# Fitting a nanobody to a CopG family regulator

How does a binder cover a greasy surface that is interspersed with charges? This site on a bacterial CopG family transcriptional regulator is mostly helical, with leucines and valines lying among acidic and basic side chains. Burying nonpolar groups is generally favorable, but a charge taken out of water usually needs a partner.

Target sequence: MTTSVNTTKVYDEIIEFIAAGTTPQSVIDFKLSDAAKDRLEDLVYRAKTEGLTGSDQRELDHFLTLEHIMLLAKVKARQYISAE

Starting nanobody: EVQLVESGGGLVQPGGSLTLSCAASGFPFRLFYVAWYRQAPGKKRELVAGISARGATFYMDSVKGRFTISRDNAKNSVYLQMNSLRAEDTAVYYCARGLVFGLDDDDYDHWGQGTLVTVSS

Every structure and outcome here is a prediction, with no binding measurement behind it. Residues are numbered sequentially along each chain, not by an antibody scheme. All mutations are in the nanobody, and each mutant is made from the running best and compared with it.

## The CDR1 and CDR2 loops

Q: Pro28 in CDR1 rests against the target's Lys48. What does Pro28→Phe do?

A: It is predicted to be neutral and is not kept. The ring reaches target Ala47 as well as Lys48, but the wider contact brings no evident advantage.

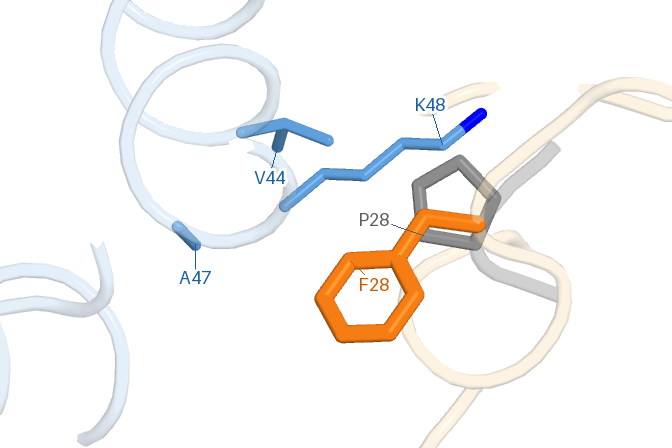
Pro28→Phe beside target Val44, Ala47 and Lys48, with the old side chain gray, the new one orange and target residues blue. These views use one predicted model apiece and draw its polar contacts as dashes; the text counts only contacts that most of the models share.

Q: Ser52 in CDR2 only grazes target His68 and Leu71. How does Ser52→Thr fare?

A: The mutant ranks about level, so serine stays. Threonine settles against target Leu71, but one extra methyl group, with the hydroxyl still present, seems to make little difference.

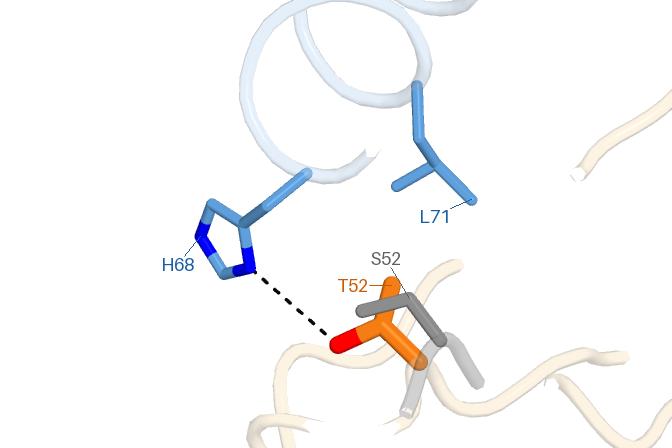
Ser52→Thr with target His68 and Leu71.

Q: Pro28→Ile puts a branched aliphatic chain in place of the proline lying against target Lys48. What follows?

A: This mutant ranks higher and becomes the running best. Isoleucine touches target Ala47 and Lys48, whose long hydrocarbon stem can serve as a nonpolar surface. Phenylalanine reaches the same residues without benefit, so the difference may lie in how well the shapes match.

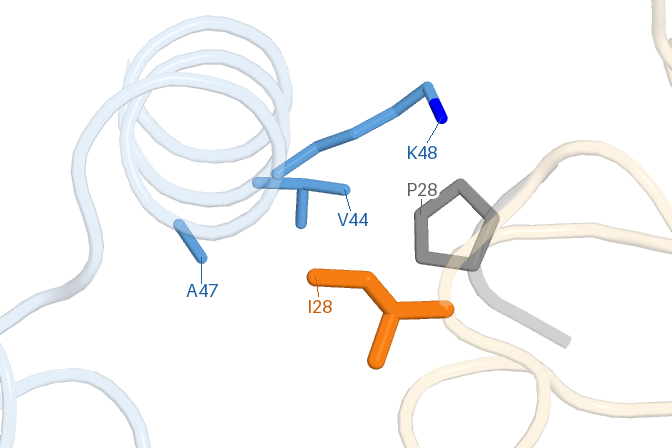
Pro28→Ile near target Val44, Ala47 and Lys48.

## Around the target's Leu71 and Leu40

Q: Tyr33 in CDR1 contacts target Glu67 and Leu71 and hydrogen-bonds to the Glu67 backbone. What is the effect of Tyr33→Gly?

A: The predicted effect is neutral, and the mutation is set aside. Glycine has no lasting contact, and binder Val100 loses target Phe63 and Glu67. Meanwhile binder Leu103 gains target Lys74 and Arg78, which may offset the losses.

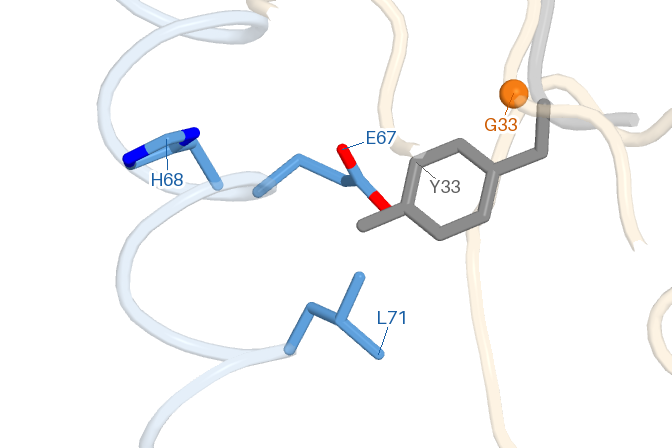
Tyr33→Gly with target Glu67, His68 and Leu71.

Q: Leu99 in CDR3 nestles against target Leu40, Glu41 and Val44. How does Leu99→Ser compare?

A: Predicted affinity is far lower, so leucine stays. The mutant cannot be placed reliably on the target. A small polar side chain probably fails to cover the nonpolar patch that leucine buries.

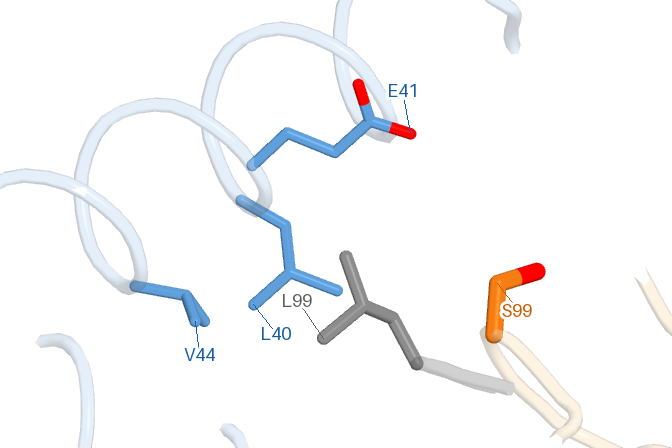
Leu99→Ser with target Leu40, Glu41 and Val44.

Q: Tyr33→Phe retains the ring that meets target Glu67 and Leu71, but removes the hydroxyl from a residue hydrogen-bonded to the Glu67 backbone. Where does it rank?

A: It is favored by the calculation, and Phe33 joins Ile28 in the running best. Only the contact with target Leu71 remains, so the contacts alone do not explain the gain. Perhaps the hydrogen bond does not repay the cost of taking the hydroxyl out of water.

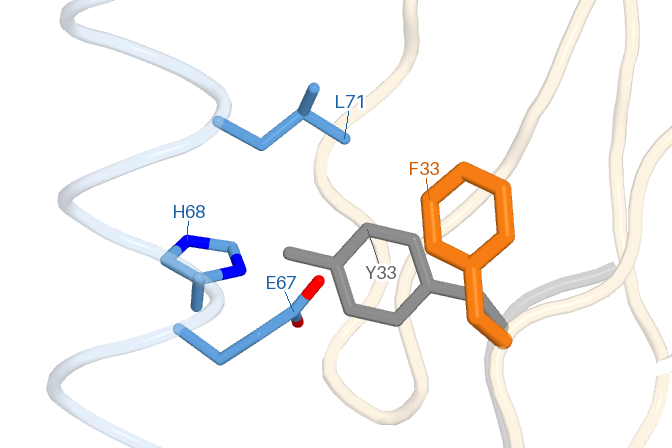
Tyr33→Phe beside target Glu67, His68 and Leu71.

## The target's His68 and the flanking lysines

Q: Binder Ser52 lightly brushes target His68 and Leu71, while Asp107 in CDR3 forms salt bridges with target Lys31 and Lys37. What comes of Ser52→Tyr/Asp107→Asn?

A: The pair is predicted to be strongly deleterious and is dropped. No dependable model of the complex emerges. The added bulk, the lost charge or both could be responsible, and this mutant cannot separate them.

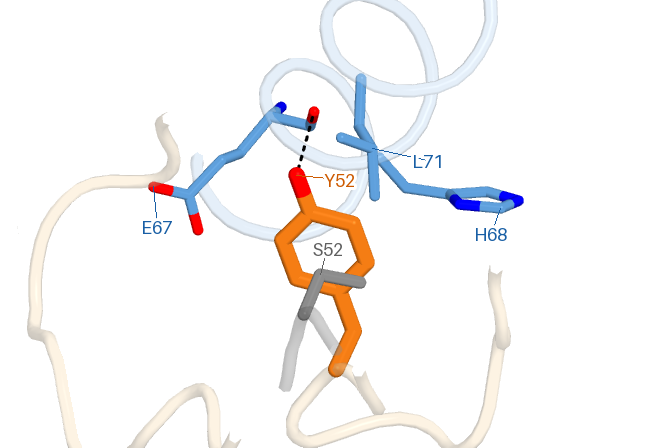
Ser52→Tyr from the double mutant, with target Glu67, His68 and Leu71.

Q: What happens with Ser52→Tyr alone, replacing the serine near target His68 and Leu71 while binder Asp107 keeps its charge?

A: It also ranks far lower and is discarded. The binding geometry is again uncertain, plausibly because the ring is too large for the space. Tyrosine alone suffices for a large loss, which leaves the effect of Asp107→Asn unknown.

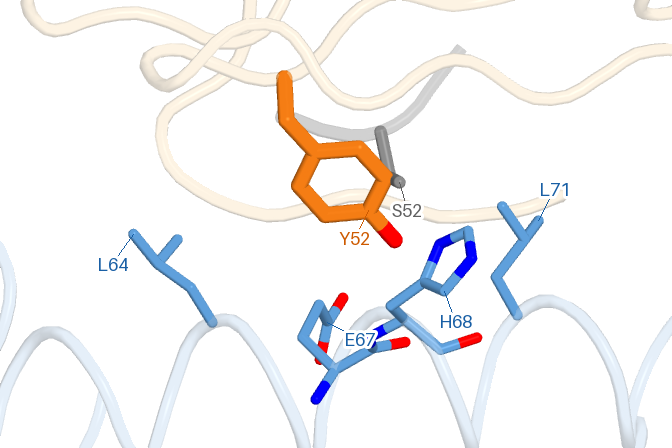
Ser52→Tyr with target Leu64, Glu67, His68 and Leu71.

Q: Phe27 in CDR1 skims target Lys48. Ala56 in CDR2 sits against target His68, Leu71 and Leu72, with a backbone hydrogen bond to His68. How does Phe27→Gln/Ala56→Phe do?

A: The calculation strongly disfavors it, and neither mutation is kept. With no trustworthy arrangement to inspect, crowding at the closely surrounded alanine is a reasonable guess, though the glutamine could contribute.

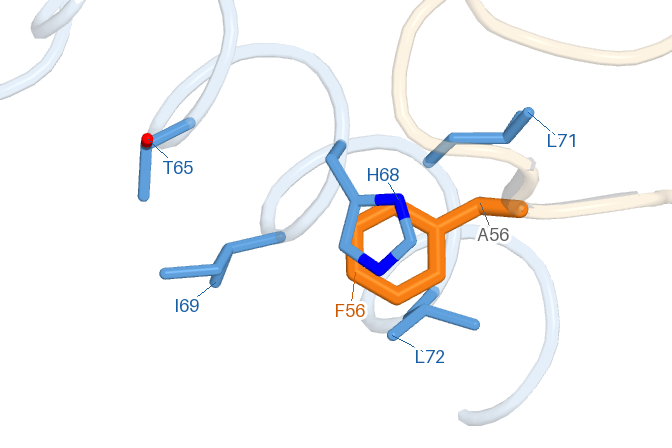
Ala56→Phe laid onto the earlier design's pose, with target Thr65, His68, Ile69, Leu71 and Leu72.

## The target's Leu64 and Leu40 patches

Q: Arg54 in CDR2 lies along target Leu64 and His68, forms a salt bridge with Asp61 and hydrogen-bonds to Thr65. What does Arg54→His do?

A: The predicted effect is strongly negative, and arginine stays. The mutant has no well-defined position on the target. A short, rigid, polar ring may be unable to follow the surface as arginine's flexible stem does.

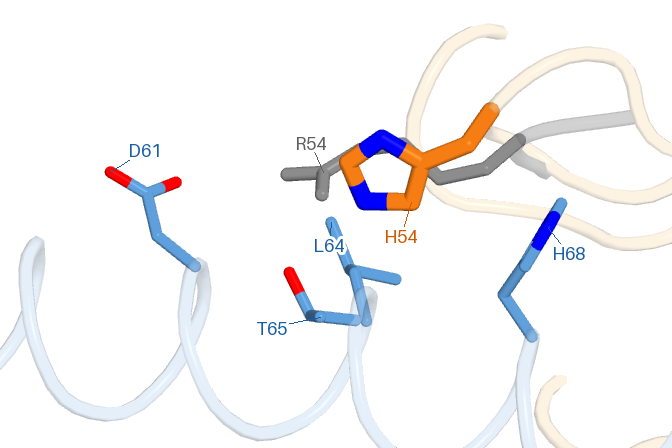
Arg54→His with target Asp61, Leu64, Thr65 and His68.

Q: In the running best, binder Leu99 touches target Leu40 and Glu41. What about Leu99→Pro?

A: This mutant ranks far lower and is not carried forward. Proline holds only target Leu40, although binder Gly26 gains a backbone hydrogen bond to target Lys48 and binder Val100 reaches target Leu32. Like serine, proline probably covers too little of the patch, and it may also reshape the loop.

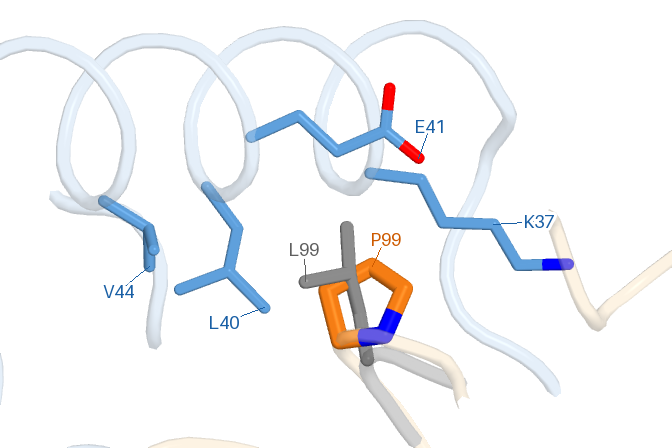
Leu99→Pro near target Lys37, Leu40, Glu41 and Val44.

Q: Binder Arg54 has polar partners in target Asp61 and Thr65 and also leans on Leu64 and His68. How does Arg54→Leu fare?

A: Predicted affinity is about the same, so the running best stands. Leucine retains target Leu64 and His68 while losing both polar links. This suggests that nonpolar coverage supplies much of the position's value, and that histidine's problem is more than a missing charge.

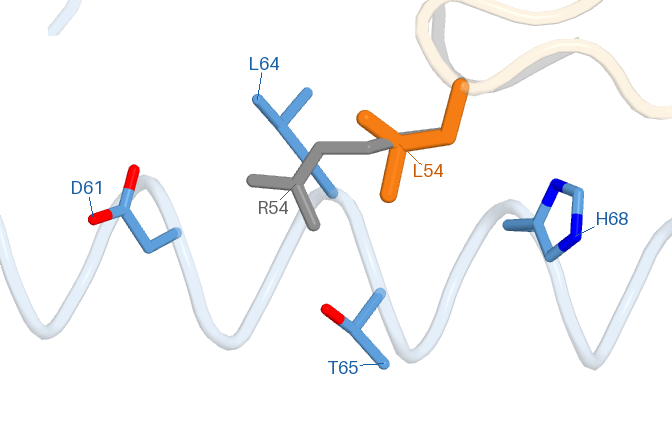
Arg54→Leu with target Asp61, Leu64, Thr65 and His68.

## The central helical face and the acidic stretch of CDR3

Q: Binder Ser52 makes only glancing contact with target His68 and Leu71, and Leu103 in CDR3 has no consistent partner. What results from Ser52→Val/Leu103→Glu?

A: The pair is predicted to be beneficial, and both mutations enter the running best. Val52 fits against target Glu67, His68 and Leu71, while Glu103 forms a salt bridge with target Arg78. Binder Arg54 adds a backbone hydrogen bond to target His68. In exchange, binder Phe33 loosens from target Leu71, and target Glu67 loses its contact with binder Val100 and its hydrogen bond to the backbone of binder Phe101. Snugger filling, charge pairing or both may explain the gain, since neither mutation is tested alone.

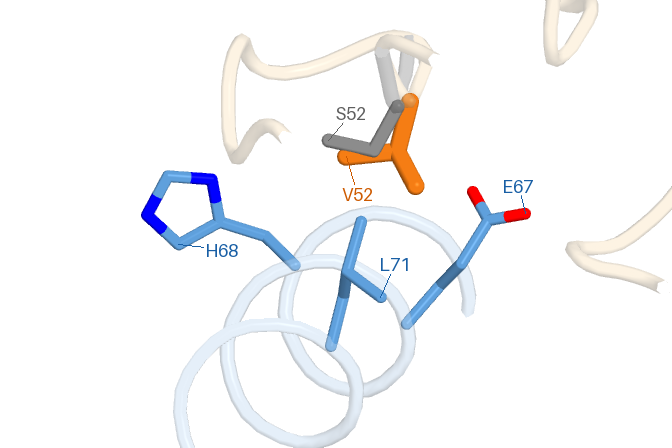
Ser52→Val from the double mutant, with target Glu67, His68 and Leu71.

Q: Binder Arg54 still contacts target Asp61, Leu64, Thr65 and His68, now with the added backbone bond. What does Arg54→Leu do in this setting?

A: It is again predicted to be neutral and is not adopted. Leucine gives up the salt bridge but covers target Leu64, Thr65 and His68 and retains the backbone bond, which needs no particular side chain. Binder Phe101 regains its bond to target Glu67, possibly helping to balance the trade.

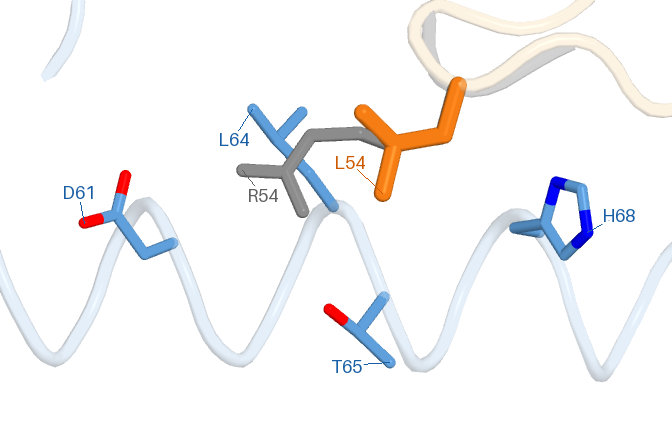
Arg54→Leu beside target Asp61, Leu64, Thr65 and His68.

Q: Arg54→Leu/Asp105→Glu replaces the same arginine, with the same contacts, and lengthens a CDR3 aspartate that has no regular target partner. Where does this mutant rank?

A: It ranks about even, leaving the running best unchanged. Leu54 and binder Phe101 behave as in the single mutant. Glu105 finds no stable partner either, which probably explains why it adds nothing.

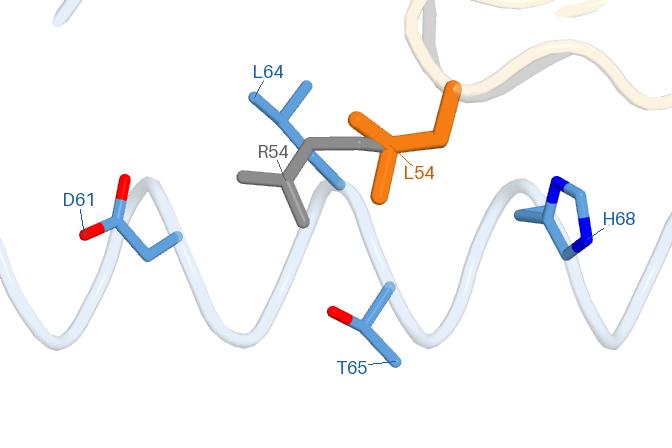
Arg54→Leu from the double mutant, with target Asp61, Leu64, Thr65 and His68.

Q: Asp104 in CDR3 forms a salt bridge with Lys31 in a target loop. What is the effect of Asp104→Glu?

A: The calculation shows no real preference, and aspartate stays. Glutamate only just reaches target Lys31. The salt bridge may be worth little, as is common for pairs exposed to water, or a nearby negative charge may be enough.

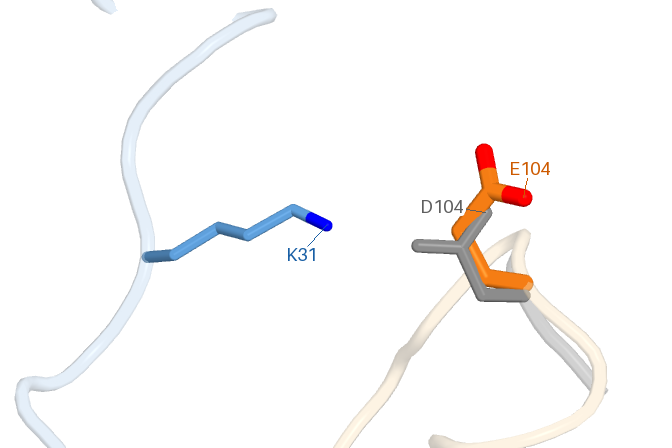
Asp104→Glu with target Lys31.

Q: Binder Ala56 still adjoins target His68, Leu71 and Leu72 and bonds to His68 through its backbone. How does Ala56→Phe fare by itself?

A: Predicted affinity is much lower, so alanine is retained. No convincing bound arrangement is found. This mutation does its damage without Phe27→Gln, supporting the inference that the loop lies too close to the helix to admit a ring.

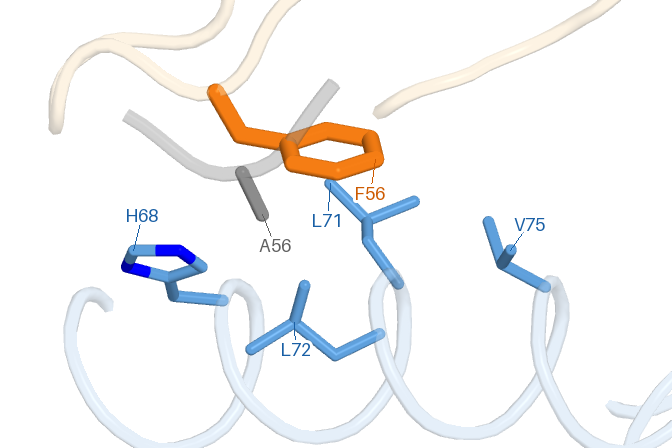
Ala56→Phe with target His68, Leu71, Leu72 and Val75.

Q: Binder Phe33 now has only faint contact with target Glu67 and Leu71. What does Phe33→Ile change?

A: The predicted effect is neutral, and phenylalanine stays. Isoleucine meets target Glu67, binder Val100 trades target Phe63 for Lys37, and binder Phe101 loses target Lys74. The interface seems to redistribute its contacts without a net gain.

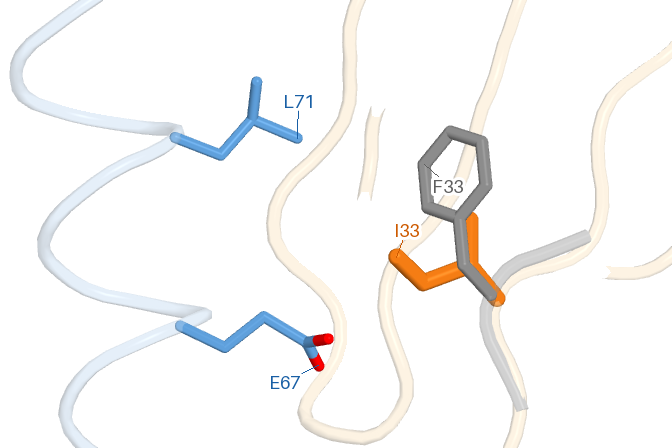
Phe33→Ile with target Glu67 and Leu71.

## The whole interface

The overall best design carries Pro28→Ile/Tyr33→Phe/Ser52→Val/Leu103→Glu. It ranks far higher than the starting nanobody, and its interface is predicted with confidence.

Final sequence: EVQLVESGGGLVQPGGSLTLSCAASGFIFRLFFVAWYRQAPGKKRELVAGIVARGATFYMDSVKGRFTISRDNAKNSVYLQMNSLRAEDTAVYYCARGLVFGEDDDDYDHWGQGTLVTVSS

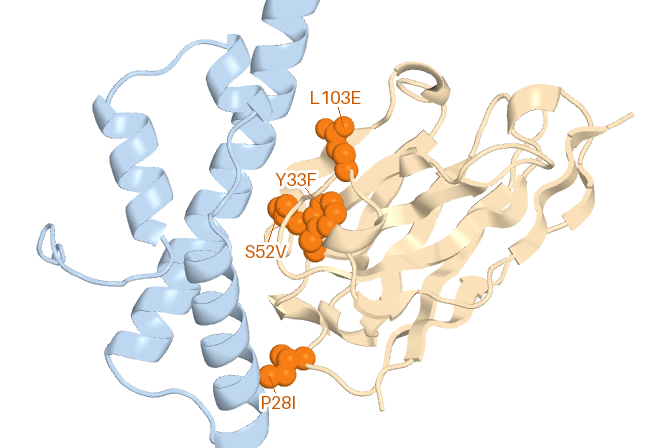
The final complex, with the target pale blue, the binder pale orange and side chains that differ from the start as orange spheres.

The predictions favor a binder that covers the target's helices with nonpolar side chains of suitable size. Binder Leu99 is preferred over serine or proline at target Leu40, Glu41 and Val44. Around target His68 and Leu71, they favor compact residues: alanine at binder position 56 and valine at 52, the latter supported only together with Glu103. Position 54 accepts arginine or leucine, both of which lay an aliphatic chain along target Leu64.

In CDR1, isoleucine is favored at 28 and phenylalanine over tyrosine at 33, although that position tolerates losing its ring. Binder Leu31, Phe32, Phe58, Val100 and Phe101 complete the modelled nonpolar surface, but their importance is untested. Acidic CDR3 residues 103, 104 and 107 pair with target Arg78, Lys31 and Lys37 respectively, though no single salt bridge is shown to be essential.

The changes to avoid, according to the predictions, are large aromatic rings at binder positions 52 and 56, histidine at 54, and serine or proline at 99.